The starting design is a nanobody of 123 residues directed at the glutathione S-transferase TCHQD of Arabidopsis thaliana, and it has no well-defined place on the target's surface. All structures here are computed rather than measured, as is every judgment that a mutation strengthens, weakens or preserves binding.

Target sequence: MQLYHHPYSIDSQRVRLALEEKGIDYTSYHVNPITGKHMDPSFFRMNPNAKLPVFRNGSHIILDTIEIIEYLERIAEVSSGIEDATFNREVVEWMRKIREWESKLFTLAHIPDNRRLYVSKFLRMVVIARMAESPDLASAYHRKLREAYDTEDKLKDPGALRRSKDHLLRLLDEVETKLEGTTYLAGNEFSMADVMLIPVLARLSLLDLEEEYISSRKNLAEYWALVRRRPSYKKVIGRYFNGWRKYATLVKTWMFVRVRSLLRKY

Starting nanobody: QVQLQESGGGLVQPGGSLRLSCAASGFTFSSYAMSWVRQAPGEGREWVSSISGSGGSTYYADSVKGRFTIARDNVKNTLYLLMDSLKSDDTAVYYCARDYRWSGSYDEYFDYWGQGTQVTVSS

The two are predicted to dock like this:
Amino acid sequence: MQLYHHPYSIDSQRVRLALEEKGIDYTSYHVNPITGKHMDPSFFRMNPNAKLPVFRNGSHIILDTIEIIEYLERIAEVSSGIEDATFNREVVEWMRKIREWESKLFTLAHIPDNRRLYVSKFLRMVVIARMAESPDLASAYHRKLREAYDTEDKLKDPGALRRSKDHLLRLLDEVETKLEGTTYLAGNEFSMADVMLIPVLARLSLLDLEEEYISSRKNLAEYWALVRRRPSYKKVIGRYFNGWRKYATLVKTWMFVRVRSLLRKY
Amino acid sequence: QVQLQESGGGLVQPGGSLRLSCAASGFTFSSYAMSWVRQAPGEGREWVSSISGSGGSTYYADSVKGRFTIARDNVKNTLYLLMDSLKSDDTAVYYCARDYRWSGSYDEYFDYWGQGTQVTVSS
Repeated sequence: MQLYHHPYSIDSQRVRLALEEKGIDYTSYHVNPITGKHMDPSFFRMNPNAKLPVFRNGSHIILDTIEIIEYLERIAEVSSGIEDATFNREVVEWMRKIREWESKLFTLAHIPDNRRLYVSKFLRMVVIARMAESPDLASAYHRKLREAYDTEDKLKDPGALRRSKDHLLRLLDEVETKLEGTTYLAGNEFSMADVMLIPVLARLSLLDLEEEYISSRKNLAEYWALVRRRPSYKKVIGRYFNGWRKYATLVKTWMFVRVRSLLRKY
Repeated sequence: QVQLQESGGGLVQPGGSLRLSCAASGFTFSSYAMSWVRQAPGEGREWVSSISGSGGSTYYADSVKGRFTIARDNVKNTLYLLMDSLKSDDTAVYYCARDYRWSGSYDEYFDYWGQGTQVTVSS
């Protein structure tokens, strides 16, 4: 089993948490989307939406986070012969509800304007160059170009940013209420619903927003402290959010973008 | 309120083609896998095809593989079934269904169903 991902991608963290909690061995391939490597023709042929993560088991390629997790659940059910109690109707409804919140716009809104627009312009130049190199993929690359422009337009729309924040606040209020009666999101047992939520909370921590969104909610704050003690969290998220690794990753990515811009590559 | 409305059924000659549509409302369409199920007169339900929420994965029953194509448009919130090389055995009421677990052929996980559209294949 192979996973193409980035340690700071929310959906990548979701799939890795699922793999770790289920004890499934996999081969990890890091792909940094800011460098445009996910737009390389060989990777794009496997993944025409140019999204992370990409899960592969032999010839079977799965691109959607929930579909990957549901596939992993079926493998566990076949192996054990018993349906996993951590994957039921309530779990699935929480997973879908949590996925409905679009984290990309929210994240980009908390990055300084000069960095977010700069990265988008760089990616558009990469897409244009790839269209010229791979005419058979041109319509798919053109779709990605249009998506980049649409994102830039939304970043200029205060209403879109406000709606993203309001959606998150409503989601966290529902979670706060649910956690009054249960240890974990879908009951007293850790489940794939928690796998979907934890990377959202980790993103808020990464953006220095814990006080506004997490600490203000008593039950959610206790939950956040609890789930950070899990071995899966420490391996998938905690080791990348602490110390010089976080700093080094950001500096390396930022220097790459600056060098290519100065050389007028893409 | 989750609503699923099929259309596009009708009478067609053997070897003909039809396109079924299912308009979805009341939920985030792109978040759910969708399936087509058919029921011939006097028979039980037969799973036909499934498509993932993103549209990236498709599955077909052996009886329709190579002749039918499932598709979705997540902008228009519409599910499609393109049926080619129709046979008399394809005569049935066709239902679209929402698969909340992405189970493929396990219809016990289909939580909302449309009213159905009749497809009749006869000479």

Numbering runs sequentially along each chain and follows no antibody scheme. Target residues are always identified as such; all others belong to the nanobody, whose binding loops are CDR1, CDR2 and CDR3. Each variant is built on the template, the best design so far.

## Variant 1: positions 57 and 102

Tyrosine goes in place of both Ser57 in CDR2 and Trp102 in CDR3, neither of which has assignable contacts. The pair is likely a wash. The nanobody still has no reliable position, and the template stands.

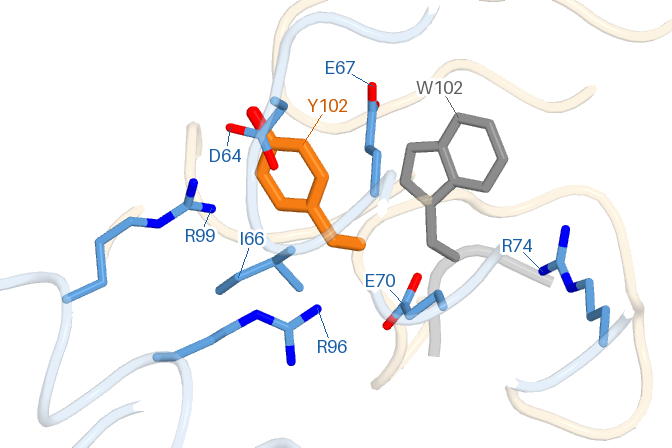
Tyrosine (orange) in place of Trp102 (gray), with target residues in blue, including Ile66, Glu70 and Arg96. Only one of the repeated predictions is pictured each time, with dashes for its possible hydrogen bonds; the text follows the consensus of the predictions, so the two can differ.

## Variant 2: positions 31 and 102

Arginine in place of Ser31 in CDR1 accompanies tyrosine in place of Trp102. Relative to the template, these mutations are likely neutral for binding. The placement remains uncertain, and neither is kept.

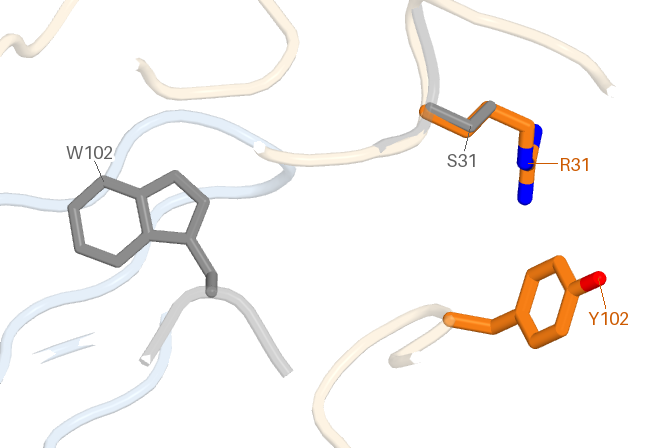
Arginine in place of Ser31 and tyrosine in place of Trp102, with the old binder overlaid on the new pose.

## Variant 3: positions 102 and 103

Tyrosine in place of Trp102 now comes with threonine in place of Ser103. The predicted affinity class is unaltered, and there is still no interface to interpret. Although it fares just as poorly, this variant becomes the template.

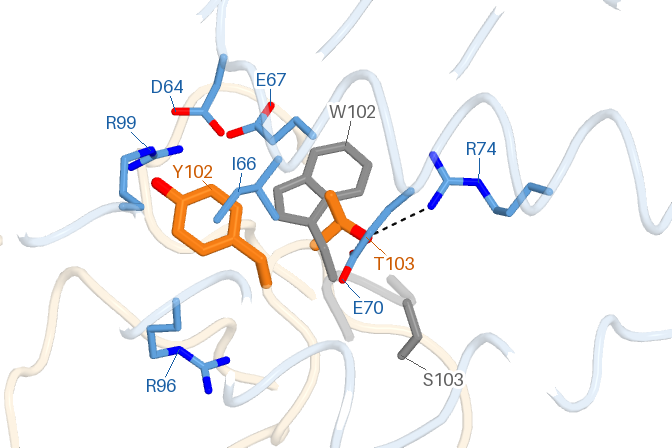
Tyrosine in place of Trp102 and threonine in place of Ser103, with target Ile66, Glu67, Glu70 and Arg96.

## Variant 4: positions 53, 105, 107 and 108

The still unplaced template receives serine in place of Gly53 in CDR2 and, in CDR3, tyrosine in place of Ser105, lysine in place of Asp107 and proline in place of Glu108. According to the structural model, binding increases greatly, and all four mutations are carried forward.

The nanobody now settles on a largely helical surface. Ser53 hydrogen bonds to target Glu67 through both backbone and side chain, and Tyr105 rests against target Arg74. Lys107 only grazes target Glu83, while Pro108 has no lasting contact. Adding a hydroxyl and removing two negative charges plausibly suits this glutamate-rich site, but no single mutation can be credited.

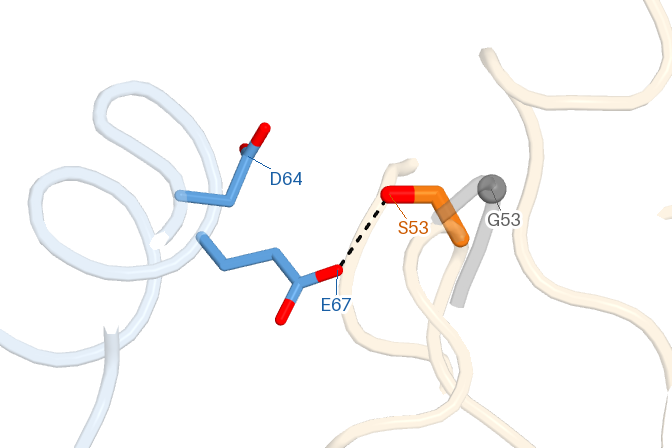
Serine in place of Gly53, with target Asp64 and Glu67.

## Variant 5: positions 103 and 112

Serine goes in place of both Thr103 and Tyr112 in CDR3. Thr103 lies against target Glu67 and Glu70 and hydrogen bonds to the latter; Tyr112 has no persistent contact. The pair is likely a major setback, and is discarded. The defined binding mode disappears, leaving it unclear whether one mutation or the combination is responsible.

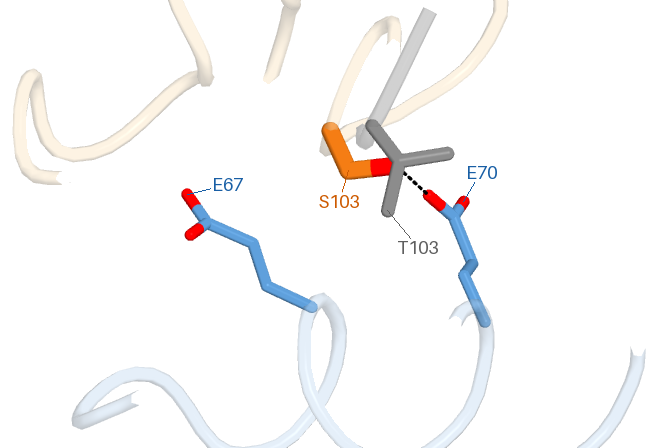
Serine in place of Thr103, with target Glu67 and Glu70.

## Variant 6: positions 102 and 103

This variant has glutamine in place of Tyr102 and arginine in place of Thr103. Tyr102 nestles against target Ile66, Val92 and Arg96, and both old residues make backbone hydrogen bonds to target Glu70. Relative to the template, the mutations are likely very detrimental to binding, and neither is kept.

No reliable placement survives. Glutamine may be a poor substitute for a ring on this partly nonpolar patch, or arginine may be too bulky next to it.

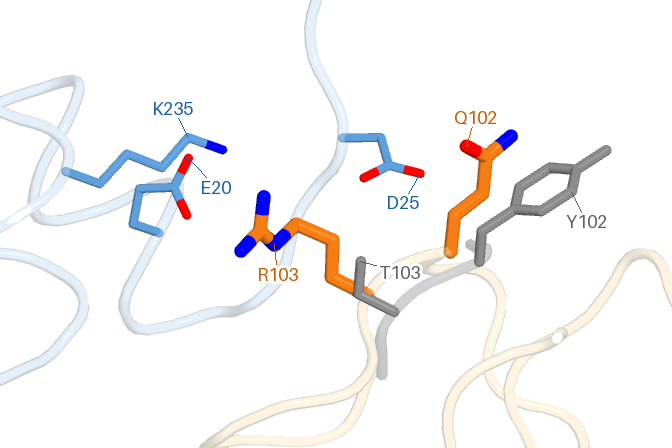
Glutamine in place of Tyr102 and arginine in place of Thr103, with the old binder overlaid on the new pose and target Glu20, Asp25 and Lys235 shown.

## Variant 7: positions 57 and 103

Asparagine goes in place of Ser57, which brushes target His60, and serine in place of Thr103, which touches target Glu67 and Glu70. Predicted affinity stays in the same class, so the template stands.

Asn57 meets target His60 and hydrogen bonds to the backbone of target Ile61. Ser103 keeps the backbone bond to target Glu70 but loses the side-chain bond and the contact with target Glu67. Gains and losses may cancel, or both may be small.

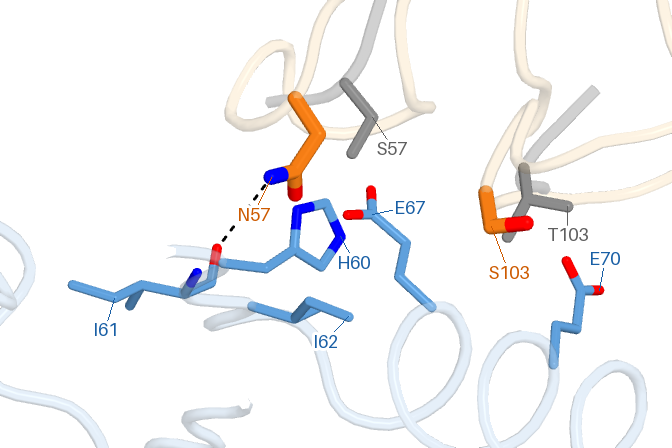
Asparagine in place of Ser57 and serine in place of Thr103, with target His60, Ile61, Glu67 and Glu70.

## Variant 8: positions 100, 106 and 112

In CDR3, tryptophan goes in place of both Tyr100 and Tyr106, and serine in place of Tyr112. Tyr100 touches target Phe87, Arg89 and Val92, and Tyr106 touches target Arg74. The structural model indicates a large decrease in binding, and the variant is dropped.

The nanobody again loses its defined position. Ser112 is shared with variant 5, hinting that this template depends on Tyr112 indirectly, although no target contact explains why.

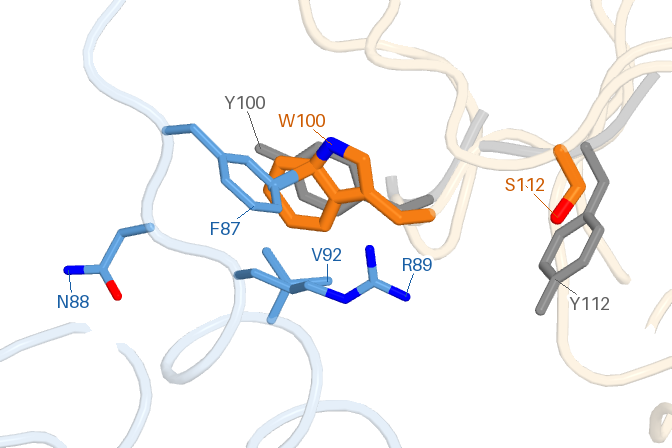
Tryptophan in place of Tyr100 and serine in place of Tyr112, with target Phe87, Asn88, Arg89 and Val92.

## Variant 9: positions 100 and 109

Tryptophan in place of Tyr100 is paired with aspartate in place of Tyr109. Tyr100 occupies the patch around target Val92, whereas Tyr109 has no stable partner. The pair is likely a large improvement, and it enters the template.

Trp100 covers target Asn88, Arg89 and Val92 and retains a backbone hydrogen bond to target Arg96. Asp109 forms a salt bridge with target Arg89, and Lys107 gains one with target Glu77. A broader ring and better charge pairing may both help, but their shares cannot be separated.

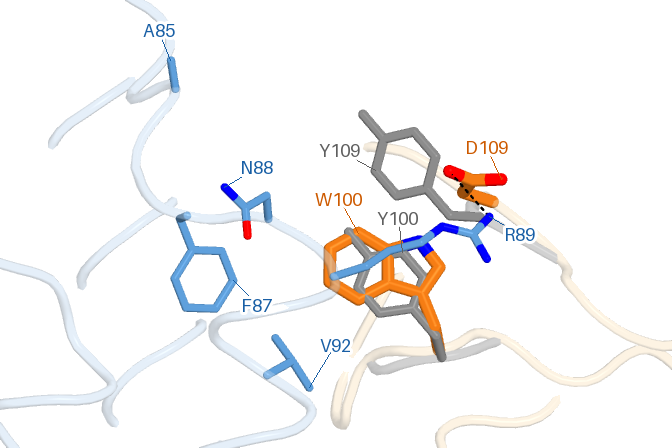
Tryptophan in place of Tyr100 and aspartate in place of Tyr109, with target Asn88, Arg89 and Val92.

## Variant 10: positions 35 and 106

Asparagine goes in place of Ser35, a CDR1 residue with no regular target contact, and tryptophan in place of Tyr106, which leans on target Arg74. The mutations are likely neutral for binding relative to the template, which is retained. Asn35 finds no partner and Trp106 meets the same arginine, so the larger ring apparently adds little here.

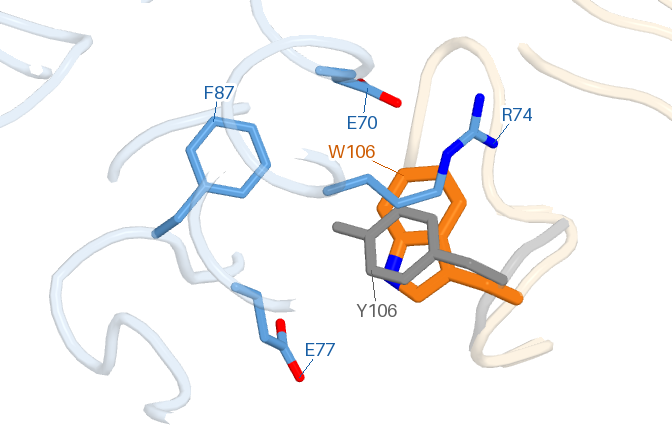
Tryptophan in place of Tyr106, with target Glu70, Arg74, Glu77 and Phe87.

## Variant 11: position 103

The only mutation is serine in place of Thr103, which touches target Glu67 and hydrogen bonds to target Glu70. The expected affinity class is unchanged, and threonine stays. Ser103 loses the side-chain bond to target Glu70 but preserves the backbone bond, suggesting that threonine's extra methyl group is dispensable.

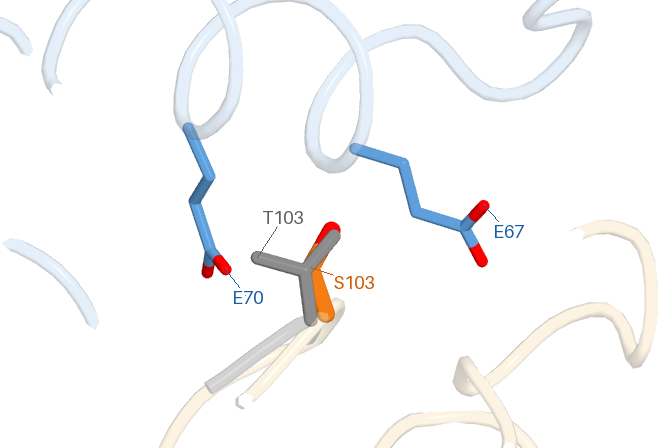
Serine in place of Thr103, with target Glu67 and Glu70.

## Variant 12: positions 52 and 100

Asparagine goes in place of Ser52, a CDR2 residue hydrogen bonded to target Glu67, and glutamate in place of Trp100, which covers target Asn88, Arg89 and Val92. According to the model, binding falls sharply, and the template is kept.

No dependable placement remains. Loss of the aromatic surface is a plausible cause, even though glutamate could in principle pair with a target arginine, but Asn52 may also contribute.

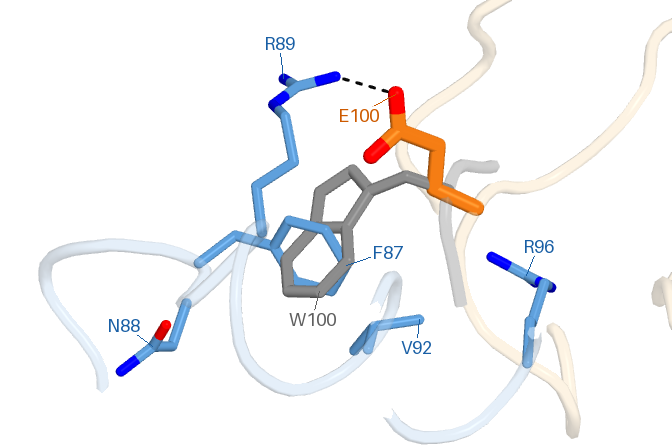
Glutamate in place of Trp100, with target Asn88, Arg89, Val92 and Arg96.

## Variant 13: positions 35, 103 and 106

This variant combines asparagine in place of Ser35, serine in place of Thr103 and tryptophan in place of Tyr106. Of the old residues, Thr103 engages target Glu67 and Glu70, and Tyr106 target Arg74. The combination is likely an improvement, and becomes the template.

Trp106 now spans target Glu70 and Arg74. Ser103 keeps its backbone bond to target Glu70, Gly104 adds another, and Asn35 remains without a partner. Since the same mutations make little difference when split between variants 10 and 11, they seem to cooperate, perhaps because the smaller serine lets the loop adjust around tryptophan.

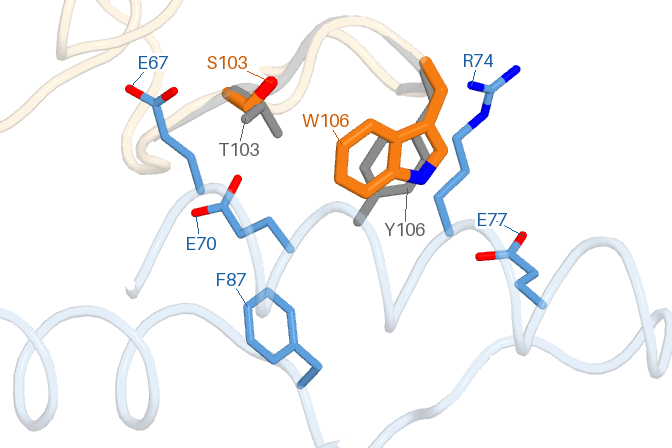
Tryptophan in place of Tyr106 and serine in place of Thr103, with target Glu67, Glu70, Arg74 and Glu77.

## Variant 14: position 104

Asparagine goes in place of Gly104, whose backbone hydrogen bonds to target Glu70. Relative to the template, the mutation is likely slightly beneficial for binding, and it is carried forward.

Asn104 itself holds no contact, but Ser103 and Tyr105 engage target Glu70 more fully, while Lys107 loses salt bridges to target Glu77 and Glu83. The small gain may come from a change in loop shape.

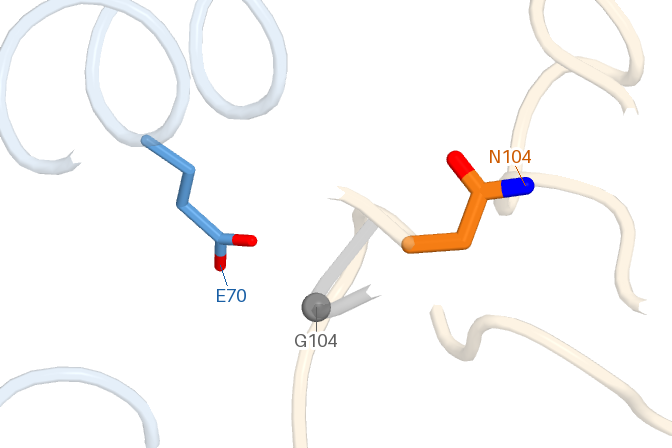
Asparagine in place of Gly104, with target Glu70.

## Variant 15: positions 57, 109 and 112

Histidine goes in place of Ser57, glutamate in place of Asp109 and serine in place of Tyr112. Only Asp109 has a regular partner, target Arg89. The predicted affinity class is unaltered, and the template stands.

His57 lies against target His60 and Ile62 and bonds to the backbone of target Ile61, whereas Glu109 loses the salt bridge. These effects may offset each other. Ser112, still without a contact, is tolerated here, so any cost it carries appears to depend on context.

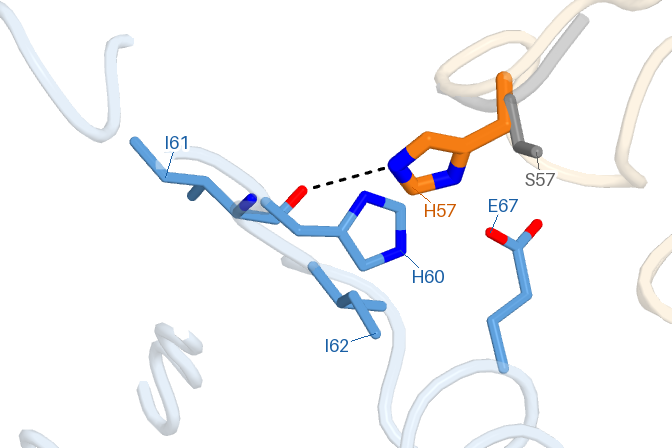
Histidine in place of Ser57, with target His60, Ile61 and Ile62.

## Variant 16: position 100

Valine goes in place of Trp100, which rests on target Asn88, Arg89 and Val92. In the structural model, binding decreases greatly, so tryptophan stays. This mutation alone abolishes the defined binding mode. Hydrophobicity seems insufficient: tyrosine and tryptophan can both span this patch, whereas a short, branched side chain probably cannot.

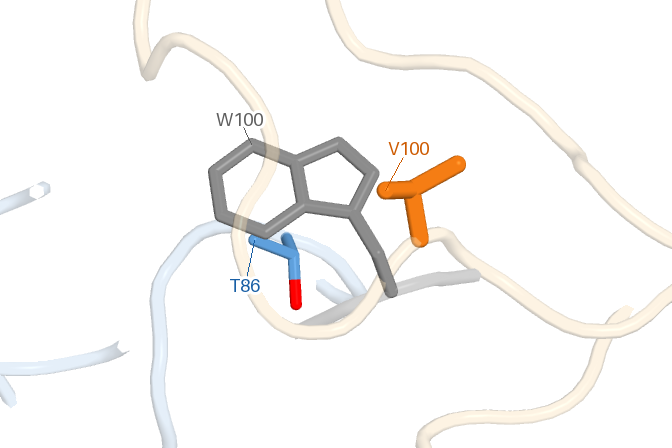
Valine in place of Trp100, with the old binder overlaid on the new pose and target Thr86 shown.

## Variant 17: position 52

Methionine goes in place of Ser52, which hydrogen bonds to target Glu67. The mutation is likely a wash, and is not adopted. Met52 trades the bond for packing against the same glutamate, suggesting that this hydroxyl is replaceable. Elsewhere, Thr28 gains a hydrogen bond to target Glu100 and Asp109 loses its salt bridge.

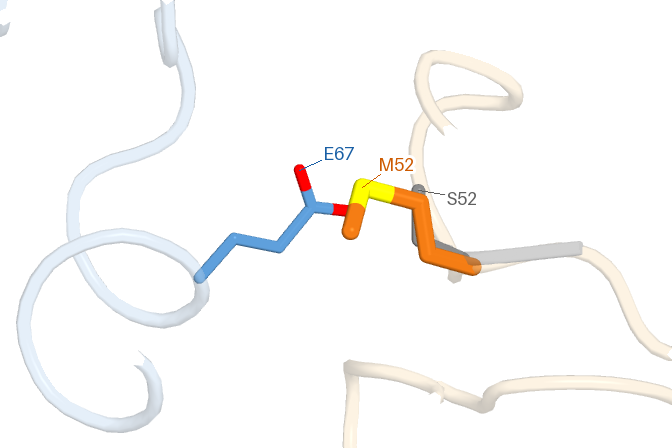
Methionine in place of Ser52, with target Glu67.

## Variant 18: positions 104 and 112

Serine goes in place of both Asn104 and Tyr112, neither of which consistently touches the target. The pair is likely neutral for binding relative to the template, which is retained. Neither serine gains a contact, which may explain the indifference.

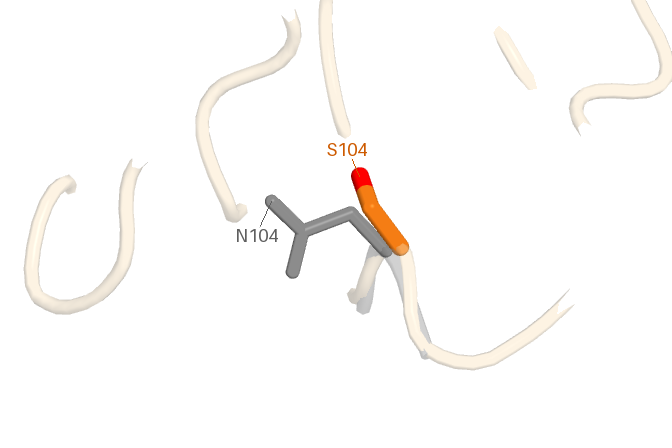
Serine in place of Asn104, with no target residue near enough to show.

## The resulting design

The best design overall is variant 14, which has a confidently modelled interface and is predicted to bind far better than the starting nanobody.

Final sequence: QVQLQESGGGLVQPGGSLRLSCAASGFTFSSYAMNWVRQAPGEGREWVSSISSSGGSTYYADSVKGRFTIARDNVKNTLYLLMDSLKSDDTAVYYCARDWRYSNYWKPDFDYWGQGTQVTVSS

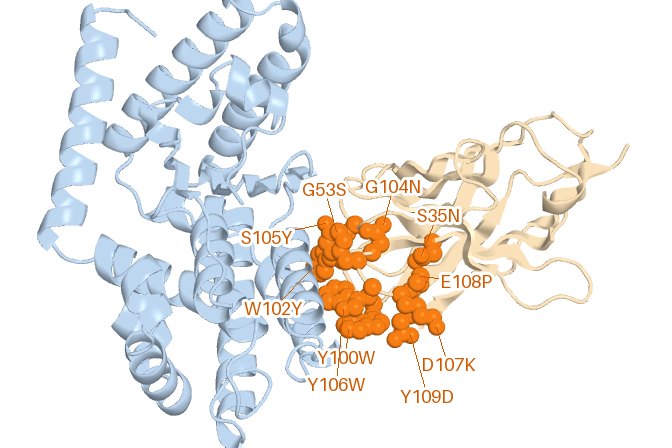
The final complex, with the target pale blue, the nanobody pale orange and side chains that differ from the start as orange spheres.

The predictions favor an aromatic CDR3 against this target. Trp100 covers target Asn88, Arg89 and Val92, and Tyr102 meets target Ile66, Val92 and Arg96, an arginine also contacted by Ser31 and Tyr32. Tyr105 and Trp106 both lie against target Glu70 and Arg74, with Trp106 also reaching target Phe87 and hydrogen bonding to target Glu77.

Around these rings, the favored design offers small hydrogen bond donors to the acidic residues: Ser52, Ser53 and Ser54 to target Glu67, and Ser103 to target Glu70. Asp109 complements target Arg89, though that bridge can be lost when other contacts form. Positions 52 and 57 tolerate other side chains.

The predictions argue against shrinking the ring at position 100 to valine. They also disfavor glutamate there, and glutamine at 102 with arginine at 103, although that evidence comes from paired mutations. Replacing Tyr112 calls for caution, since it appears harmless only once the rest of the interface is well developed.